# Substitutions in a minibinder against a HerA domain protein

The target was the helicase HerA central domain-containing protein from Vibrionaceae.

Target sequence: MPKNANNTLRNDHGFYVATSEGGKTSALKLLPRIKATDQVIFFDPYGDYHGHFKGQAVTVCHTIGEFYKAAAAGRKSAKPFKIAYTPPIARQRDFDLFCGVAWSLGNGKHRKRLHCVLEEVAQFCQGNAKADGYLGNLISVGRKFGLVVSTLFQRGQEVPKTIIGNSTYKWIGMQERDKDAAYLAEETGVPFEEIKSLVQLEYIIKLPGHKTNYQRGKLRFKTKLAA

Starting binder sequence: MRSYKEIRAEFEAMDPNEETLEKLMEVFKELYEDGEIDEILYNAFDALYEMFKKKHPDGATPEQVKDLRDNILDLYEEVQELAEKE

Modelled complex:
Amino acid sequence: MPKNANNTLRNDHGFYVATSEGGKTSALKLLPRIKATDQVIFFDPYGDYHGHFKGQAVTVCHTIGEFYKAAAAGRKSAKPFKIAYTPPIARQRDFDLFCGVAWSLGNGKHRKRLHCVLEEVAQFCQGNAKADGYLGNLISVGRKFGLVVSTLFQRGQEVPKTIIGNSTYKWIGMQERDKDAAYLAEETGVPFEEIKSLVQLEYIIKLPGHKTNYQRGKLRFKTKLAA
Amino acid sequence: MRSYKEIRAEFEAMDPNEETLEKLMEVFKELYEDGEIDEILYNAFDALYEMFKKKHPDGATPEQVKDLRDNILDLYEEVQELAEKE
């Protein structure tokens, strides 16, 4: 069990759902939900976070032992860190090991919460029962120990409803099919026509409370002016 | 005491069942109490085992047991190998 259960911590879990080119990874990198001052670990099977994140170099680990050692060392203080786990070939075992280590790093009295970013979660939710293996435990109980889970996936139907229901930050980008948009409308309360109309890099963020508590935006990248 | 190689050899020689996993967890609890592994590493092993039990409430196949055993032993061995390089 992680240290120092703390029932006063808020649920700030989130998800980012969009078709493969809809900008979900870019949204996590660009929008202010996760900050340069945060401690962040990434399950990063495809290296989406290699390089830098919010102006900080990302430490890349290719074995679970390297990941454990780097993350455990970082959690000894309140200093920011960004640590990615990129196994050579990501299998269910690698996801499970990441989640076990993430859970063990929980501490409800730590000055910094630990952001746990999980890429491509749909592949690793298969075979999970309702309350649901390693990911389910993080998103259902991890709040008390200062864990903040962010999940990224392409279609809402591919993940357990627990992920959608336990996330207070709901980032929705472009959906490929009308039935994908309809599913998200049902699960989030955002109107179907709002979701259906999203184009590349447009998004809706649904926040907790009344079904009208959502806002629309578009990702913007800094560009150099052509010479 | 026993090296991580001796621990793996011992558990690979056992039948892969839930009693074997319980014995493996007892070994790591002893290593933690003796100061050979820290609390974070022991808690990671405990989390893997507790979540495994939730995934298999009616029991696990020998292959499922082997998978968890090997995941825990691989993490332990990788951590120990890194410590030996330092």

All structures and outcomes described here were predicted by a model, and none was measured in an experiment.

## Step 1: M51N

The binder substitution M51N, in helix 3, left predicted binding about the same. Met51 had rested against target Trp103, Gly133, Tyr134 and Asn137. Asparagine reached only Gly133 and Tyr134, but its hydrogen bond to the Tyr134 backbone may have compensated. The starting design remained the reference, the best design so far.

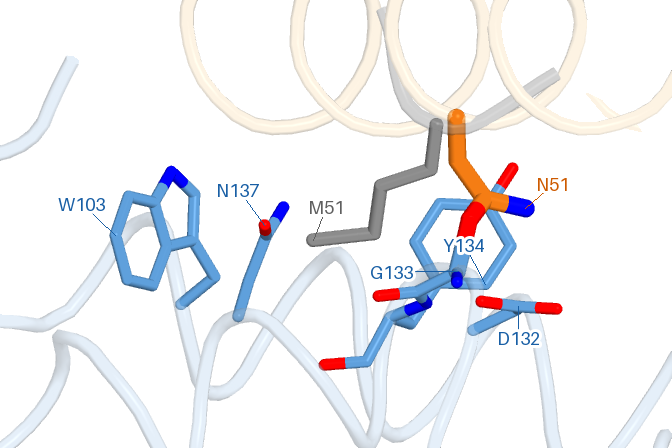
M51N near target Trp103, Gly133, Tyr134 and Asn137, with the old side chain gray, the new one orange and target residues blue. Here and below, any dashes link polar atoms that lie close in one sampled model; the text counts only contacts that most of the models share.

## Step 2: L41V and E86D

Together, L41V and E86D were predicted to weaken binding greatly and were discarded. Binder Leu41 in helix 3 had touched target Tyr68, and the terminal Glu86 had formed a salt bridge with target Lys69. The variant could not be placed reliably, and neither shortened side chain could be blamed alone.

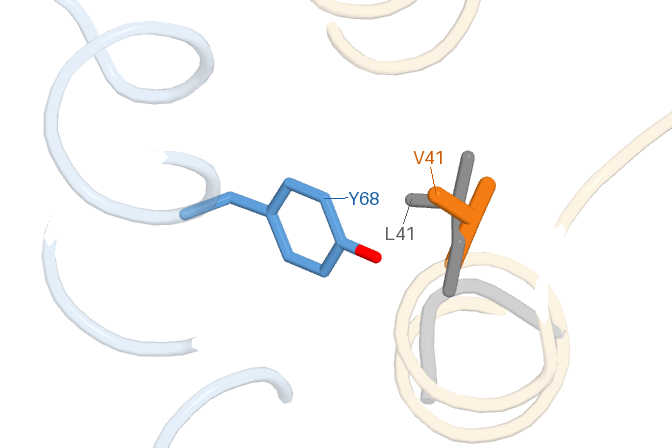
L41V beside target Tyr68, with the variant laid onto the earlier design's pose.

## Step 3: Y32N

With Y32N, in binder helix 2, predicted binding was stronger. Neither tyrosine nor asparagine made a lasting contact with the target, so the contacts did not explain the gain. This variant became the reference.

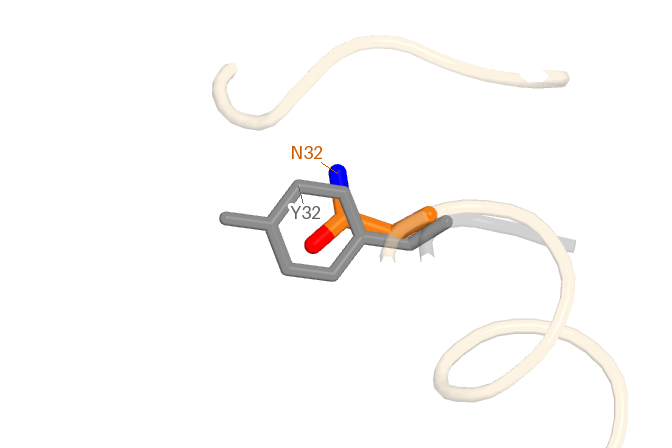
Y32N, with no target residue close enough to be drawn.

## Step 4: M51L

M51L was predicted to destabilize the complex and was dropped. Leucine kept methionine's contacts with target Tyr134 and Asn137 and added Gly133, while binder Leu75 lost target Leu97. Leucine's different shape may have shifted the fit elsewhere.

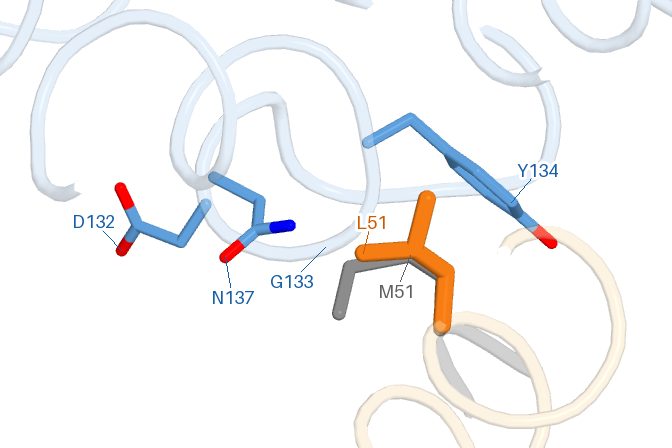
M51L beside target Gly133, Tyr134 and Asn137.

## Step 5: L48M

The modelled interaction got much weaker with L48M in helix 3, so the reference stood. Like leucine, methionine touched target Leu97 and Tyr134 and hydrogen-bonded to Tyr134 through its backbone. However, binder Ile40 lost its packing and backbone hydrogen bond with target Ser104, suggesting that the longer side chain disturbed the seating of the helix.

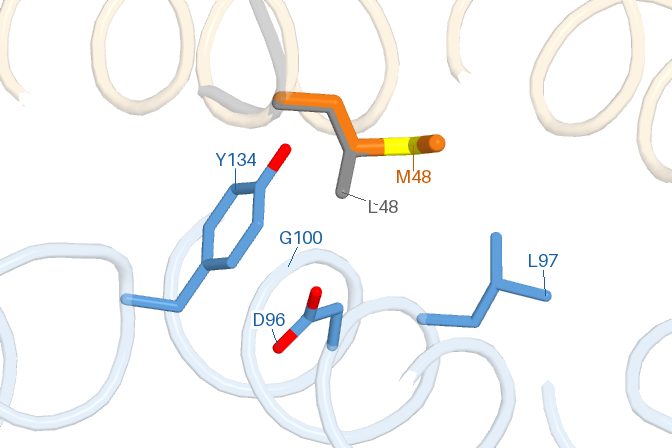
L48M among target Asp96, Leu97, Gly100 and Tyr134.

## Step 6: L75M and E78D

A variant with L75M and E78D, both in helix 4, was predicted to bind worse and was set aside. Met75 kept target Ile64 but exchanged Leu97 for Tyr68 and Val101. Glu78 had hydrogen-bonded to the backbone of target Ile64 and Gly65, whereas aspartate, perhaps too short, merely touched Gly65. Binder Leu41 also lost its backbone hydrogen bond to target Tyr68. Either substitution could have been responsible.

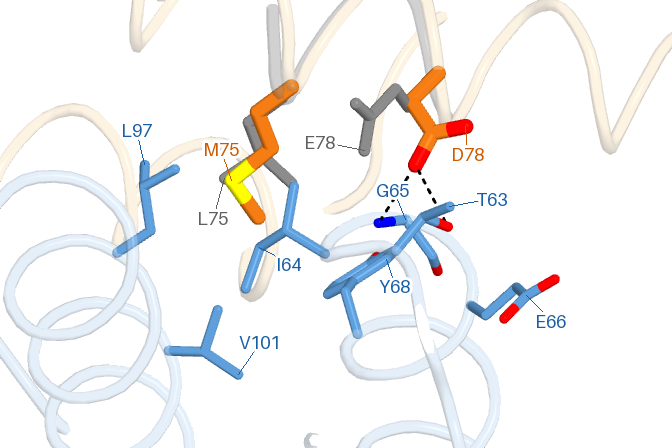
L75M and E78D near target Ile64, Gly65, Tyr68, Leu97 and Val101.

## Step 7: L41Q and L75A

Predicted binding was far weaker with L41Q and L75A, and neither was kept. Binder Leu41 had contacted target Tyr68, and Leu75 had covered target Ile64 and Leu97. No dependable arrangement emerged, plausibly because both helices gave up hydrophobic surface at once.

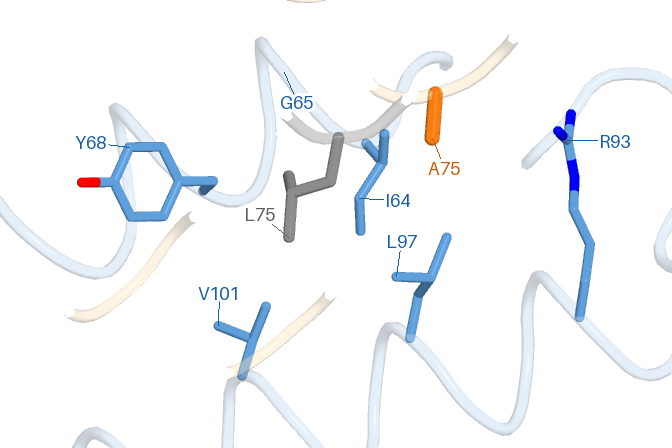
L75A near target Ile64, Tyr68, Leu97 and Val101.

## Step 8: D38M and L82F

Combining D38M with L82F was predicted to destabilize the complex severely, leaving the reference unchanged. Binder Asp38, in a loop, had hydrogen-bonded to target Tyr68, while Leu82 in helix 4 lay against target Gly65, Glu66 and Lys69. The variant's position was uncertain, and either the lost polar group or the added bulk might have mattered.

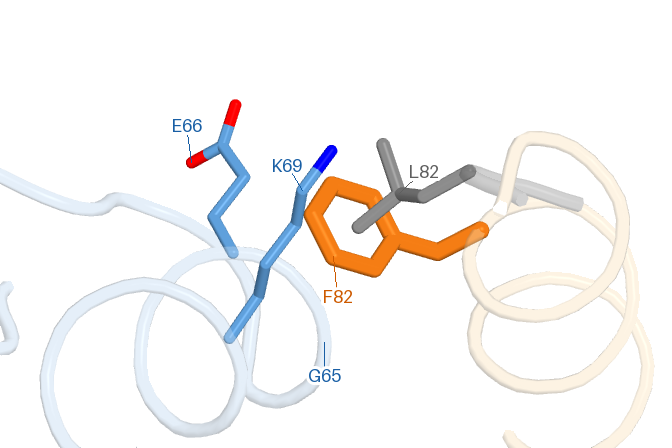
L82F beside target Gly65, Glu66 and Lys69.

## Step 9: D38E and I40D

D38E and I40D together were predicted to strengthen binding, and both entered the reference. Glu38 only grazed target Tyr68, losing the hydrogen bond. Ile40 in helix 3 had contacted target Tyr68, Ser104 and Leu105; aspartate kept Tyr68 and formed a salt bridge with target Lys76.

Elsewhere, binder Asn43 left target Ser104 and now bonded to target Met1 backbone to backbone. Binder Ala44 and Asp46 gained target Tyr68 and Met1, respectively. Charge pairing may have helped, but neither substitution was tested alone.

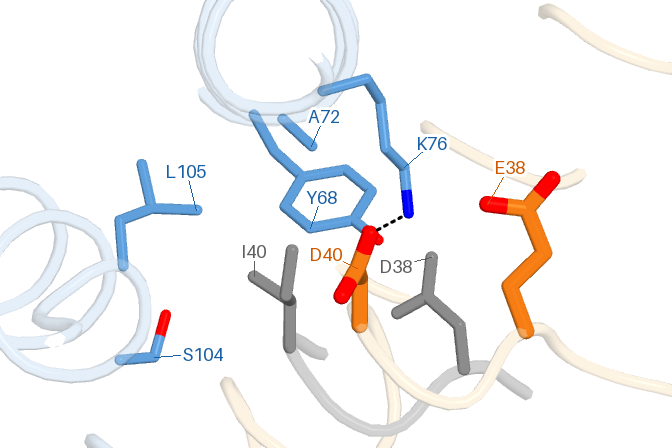
I40D and D38E near target Tyr68, Lys76, Ser104 and Leu105.

## Step 10: L48M and L82Y

With L48M and L82Y, the design was predicted to bind far worse and was discarded. Met48 retained target Gly100 but lost Leu97, and Tyr82 retained target Glu66 and Lys69 but lost Gly65. Binder Asn43 and Asp46 also parted from target Met1. L48M had already been costly alone, so the tyrosine's share was unclear.

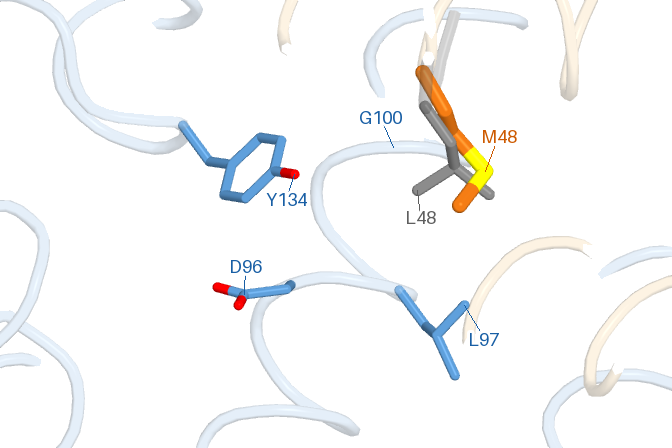
L48M near target Leu97, Gly100 and Tyr134.

## Step 11: L41F

L41F made the modelled interaction much weaker and was not retained. Phenylalanine preserved leucine's packing and backbone hydrogen bond with target Tyr68, but its neighbors rearranged. Binder Asp40 switched its salt bridge from target Lys76 to Lys3, binder Glu38 took up Lys76, and binder Leu82 lost target Gly65. The ring may have needed more room than the site offered.

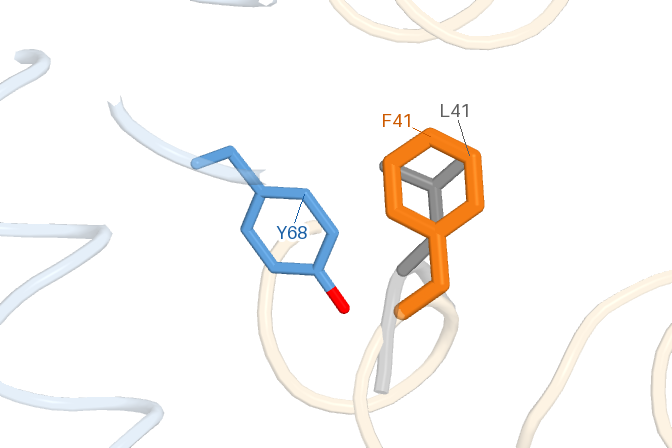
L41F beside target Tyr68.

## Step 12: M51F

M51F was predicted to weaken binding sharply, so methionine stayed. In this reference, Met51 reached target Cys99, Trp103, Tyr134 and Asn137. Phenylalanine met only Gly133 and Tyr134, and binder Asp40 lost its salt bridge to target Lys76. A rigid ring probably could not follow methionine's path.

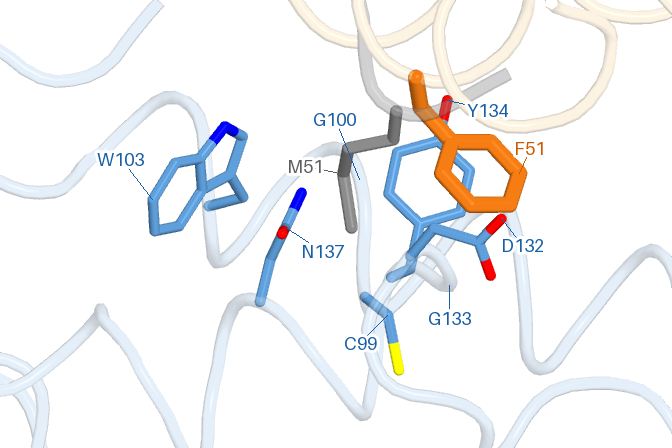
M51F near target Cys99, Trp103, Gly133, Tyr134 and Asn137.

## Step 13: D40L

Predicted binding was weaker after D40L, and the reference kept aspartate. Leucine still touched target Tyr68 but could not pair with Lys76. Binder Glu38 gained a hydrogen bond to Tyr68, while binder Asn43 and Asp46 lost target Met1. This single substitution suggested that a carboxylate suited position 40 better than a hydrophobic group.

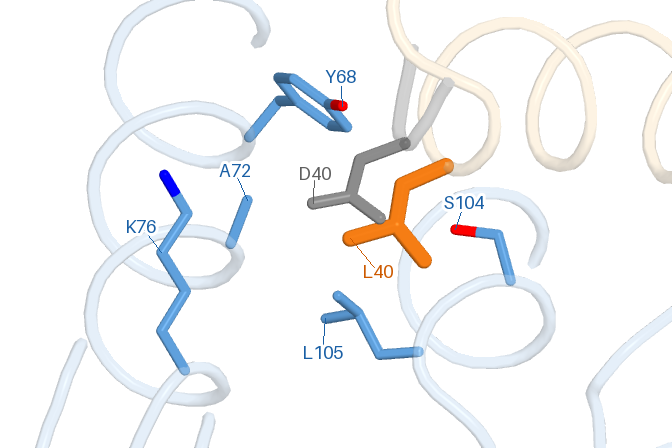
D40L near target Tyr68, Ala72 and Lys76.

## Step 14: L75E

L75E was predicted to destabilize the complex greatly and was dropped. Binder Leu75 had nestled against target Ile64 and Tyr68, whereas the glutamate variant had no reliable placement. Burying a charge against this largely nonpolar patch was a likely cost.

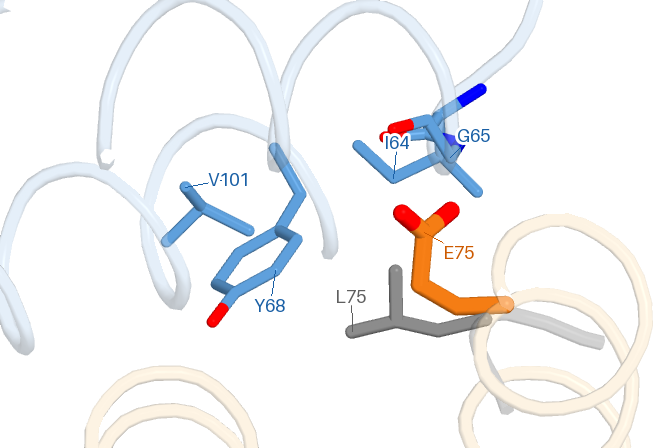
L75E near target Ile64, Tyr68 and Val101, with the variant laid onto the earlier design's pose.

## Step 15: L41W and N43Y

The variant carrying L41W and N43Y was predicted to bind much worse and went no further. Binder Leu41 had engaged target Tyr68, and Asn43 had shared a backbone hydrogen bond with target Met1. The new complex was too uncertain to interpret, although crowding by large rings would be consistent with L41F.

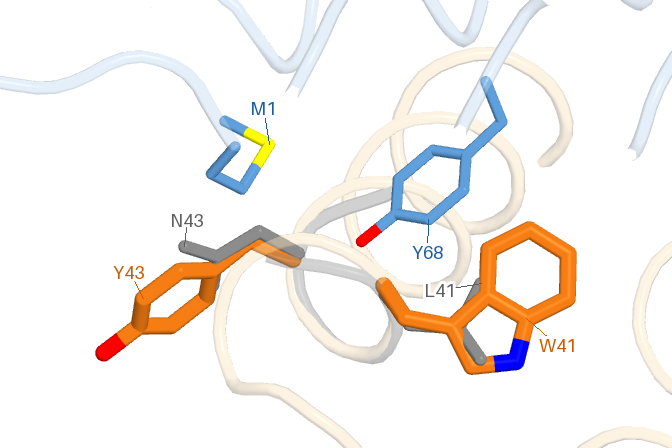
L41W and N43Y near target Met1 and Tyr68, with the variant laid onto the earlier design's pose.

## Step 16: M51W

The modelled interaction got far weaker with M51W, which was discarded. Tryptophan touched target Gly133, Tyr134 and Asn137 but missed Cys99 and Trp103. Binder Asp40 lost target Tyr68 and Lys76, and binder Asn43 lost its bond to target Met1. As with phenylalanine, aromatic bulk seemed to unsettle helix 3.

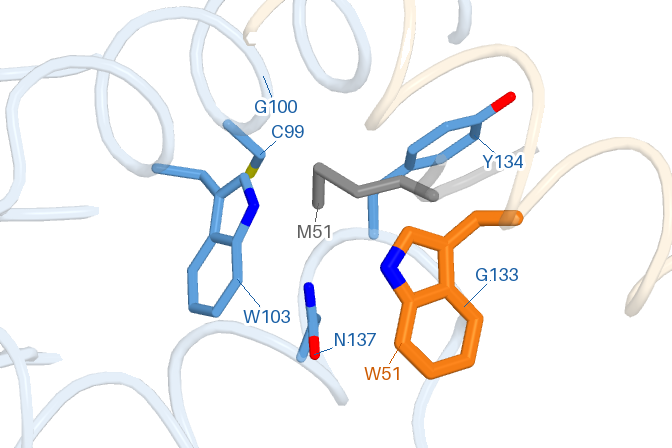
M51W near target Cys99, Trp103, Tyr134 and Asn137.

## Step 17: K55I

K55I, in helix 3, was predicted to stabilize the complex and was carried forward. Lysine had touched only target Gly133; isoleucine also reached Tyr134, probably giving that residue a better nonpolar partner. Binder Asp67 gained contact with target Arg93, and binder Asn71 hydrogen-bonded to the Arg93 backbone. Binder Asp40 traded its packing against target Tyr68 for a backbone hydrogen bond.

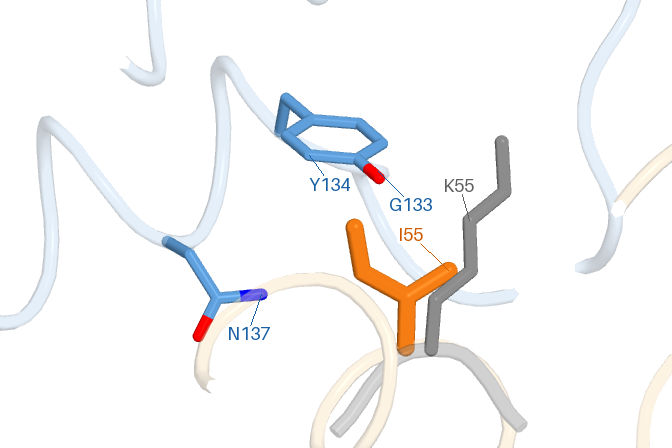
K55I beside target Gly133, Tyr134 and Asn137.

## Y32N, D38E, I40D and K55I together

The best design carried Y32N, D38E, I40D and K55I. It was predicted to bind far better than the starting design, and its interface was modelled with confidence.

Final binder sequence: MRSYKEIRAEFEAMDPNEETLEKLMEVFKELNEDGEIEEDLYNAFDALYEMFKKIHPDGATPEQVKDLRDNILDLYEEVQELAEKE

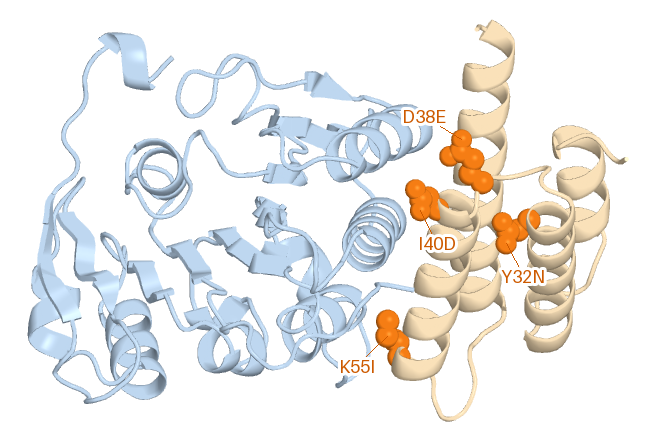
The final complex, with the target pale blue, the binder pale orange and side chains that differ from the start as orange spheres.

## What the predictions favored

The predictions favored an interface carried by binder helices 3 and 4, with medium-sized aliphatic side chains. Leu41 lay on target Tyr68, Leu48 on target Leu97 and Gly100, and Leu75 on target Ile64 and Tyr68. Flexible Met51 suited the patch around target Trp103 and Tyr134, although asparagine did about as well in the starting design. Isoleucine was preferred to lysine at binder position 55.

Among polar binder residues, aspartate was favored over leucine at 40, though its salt bridge to target Lys76 was not among the final contacts. Asn32 helped without steady contact. Binder Asn71 and Asp74 held target Arg93 but were never varied. Binder Glu78, Leu82 and Glu86 lined the target helix from Ile64 to Lys69, but were changed only alongside other positions, so their individual importance remained uncertain.

The predictions argued against aromatic rings at binder positions 41 and 51, leucine at 51, methionine at 48 and a negative charge at 75.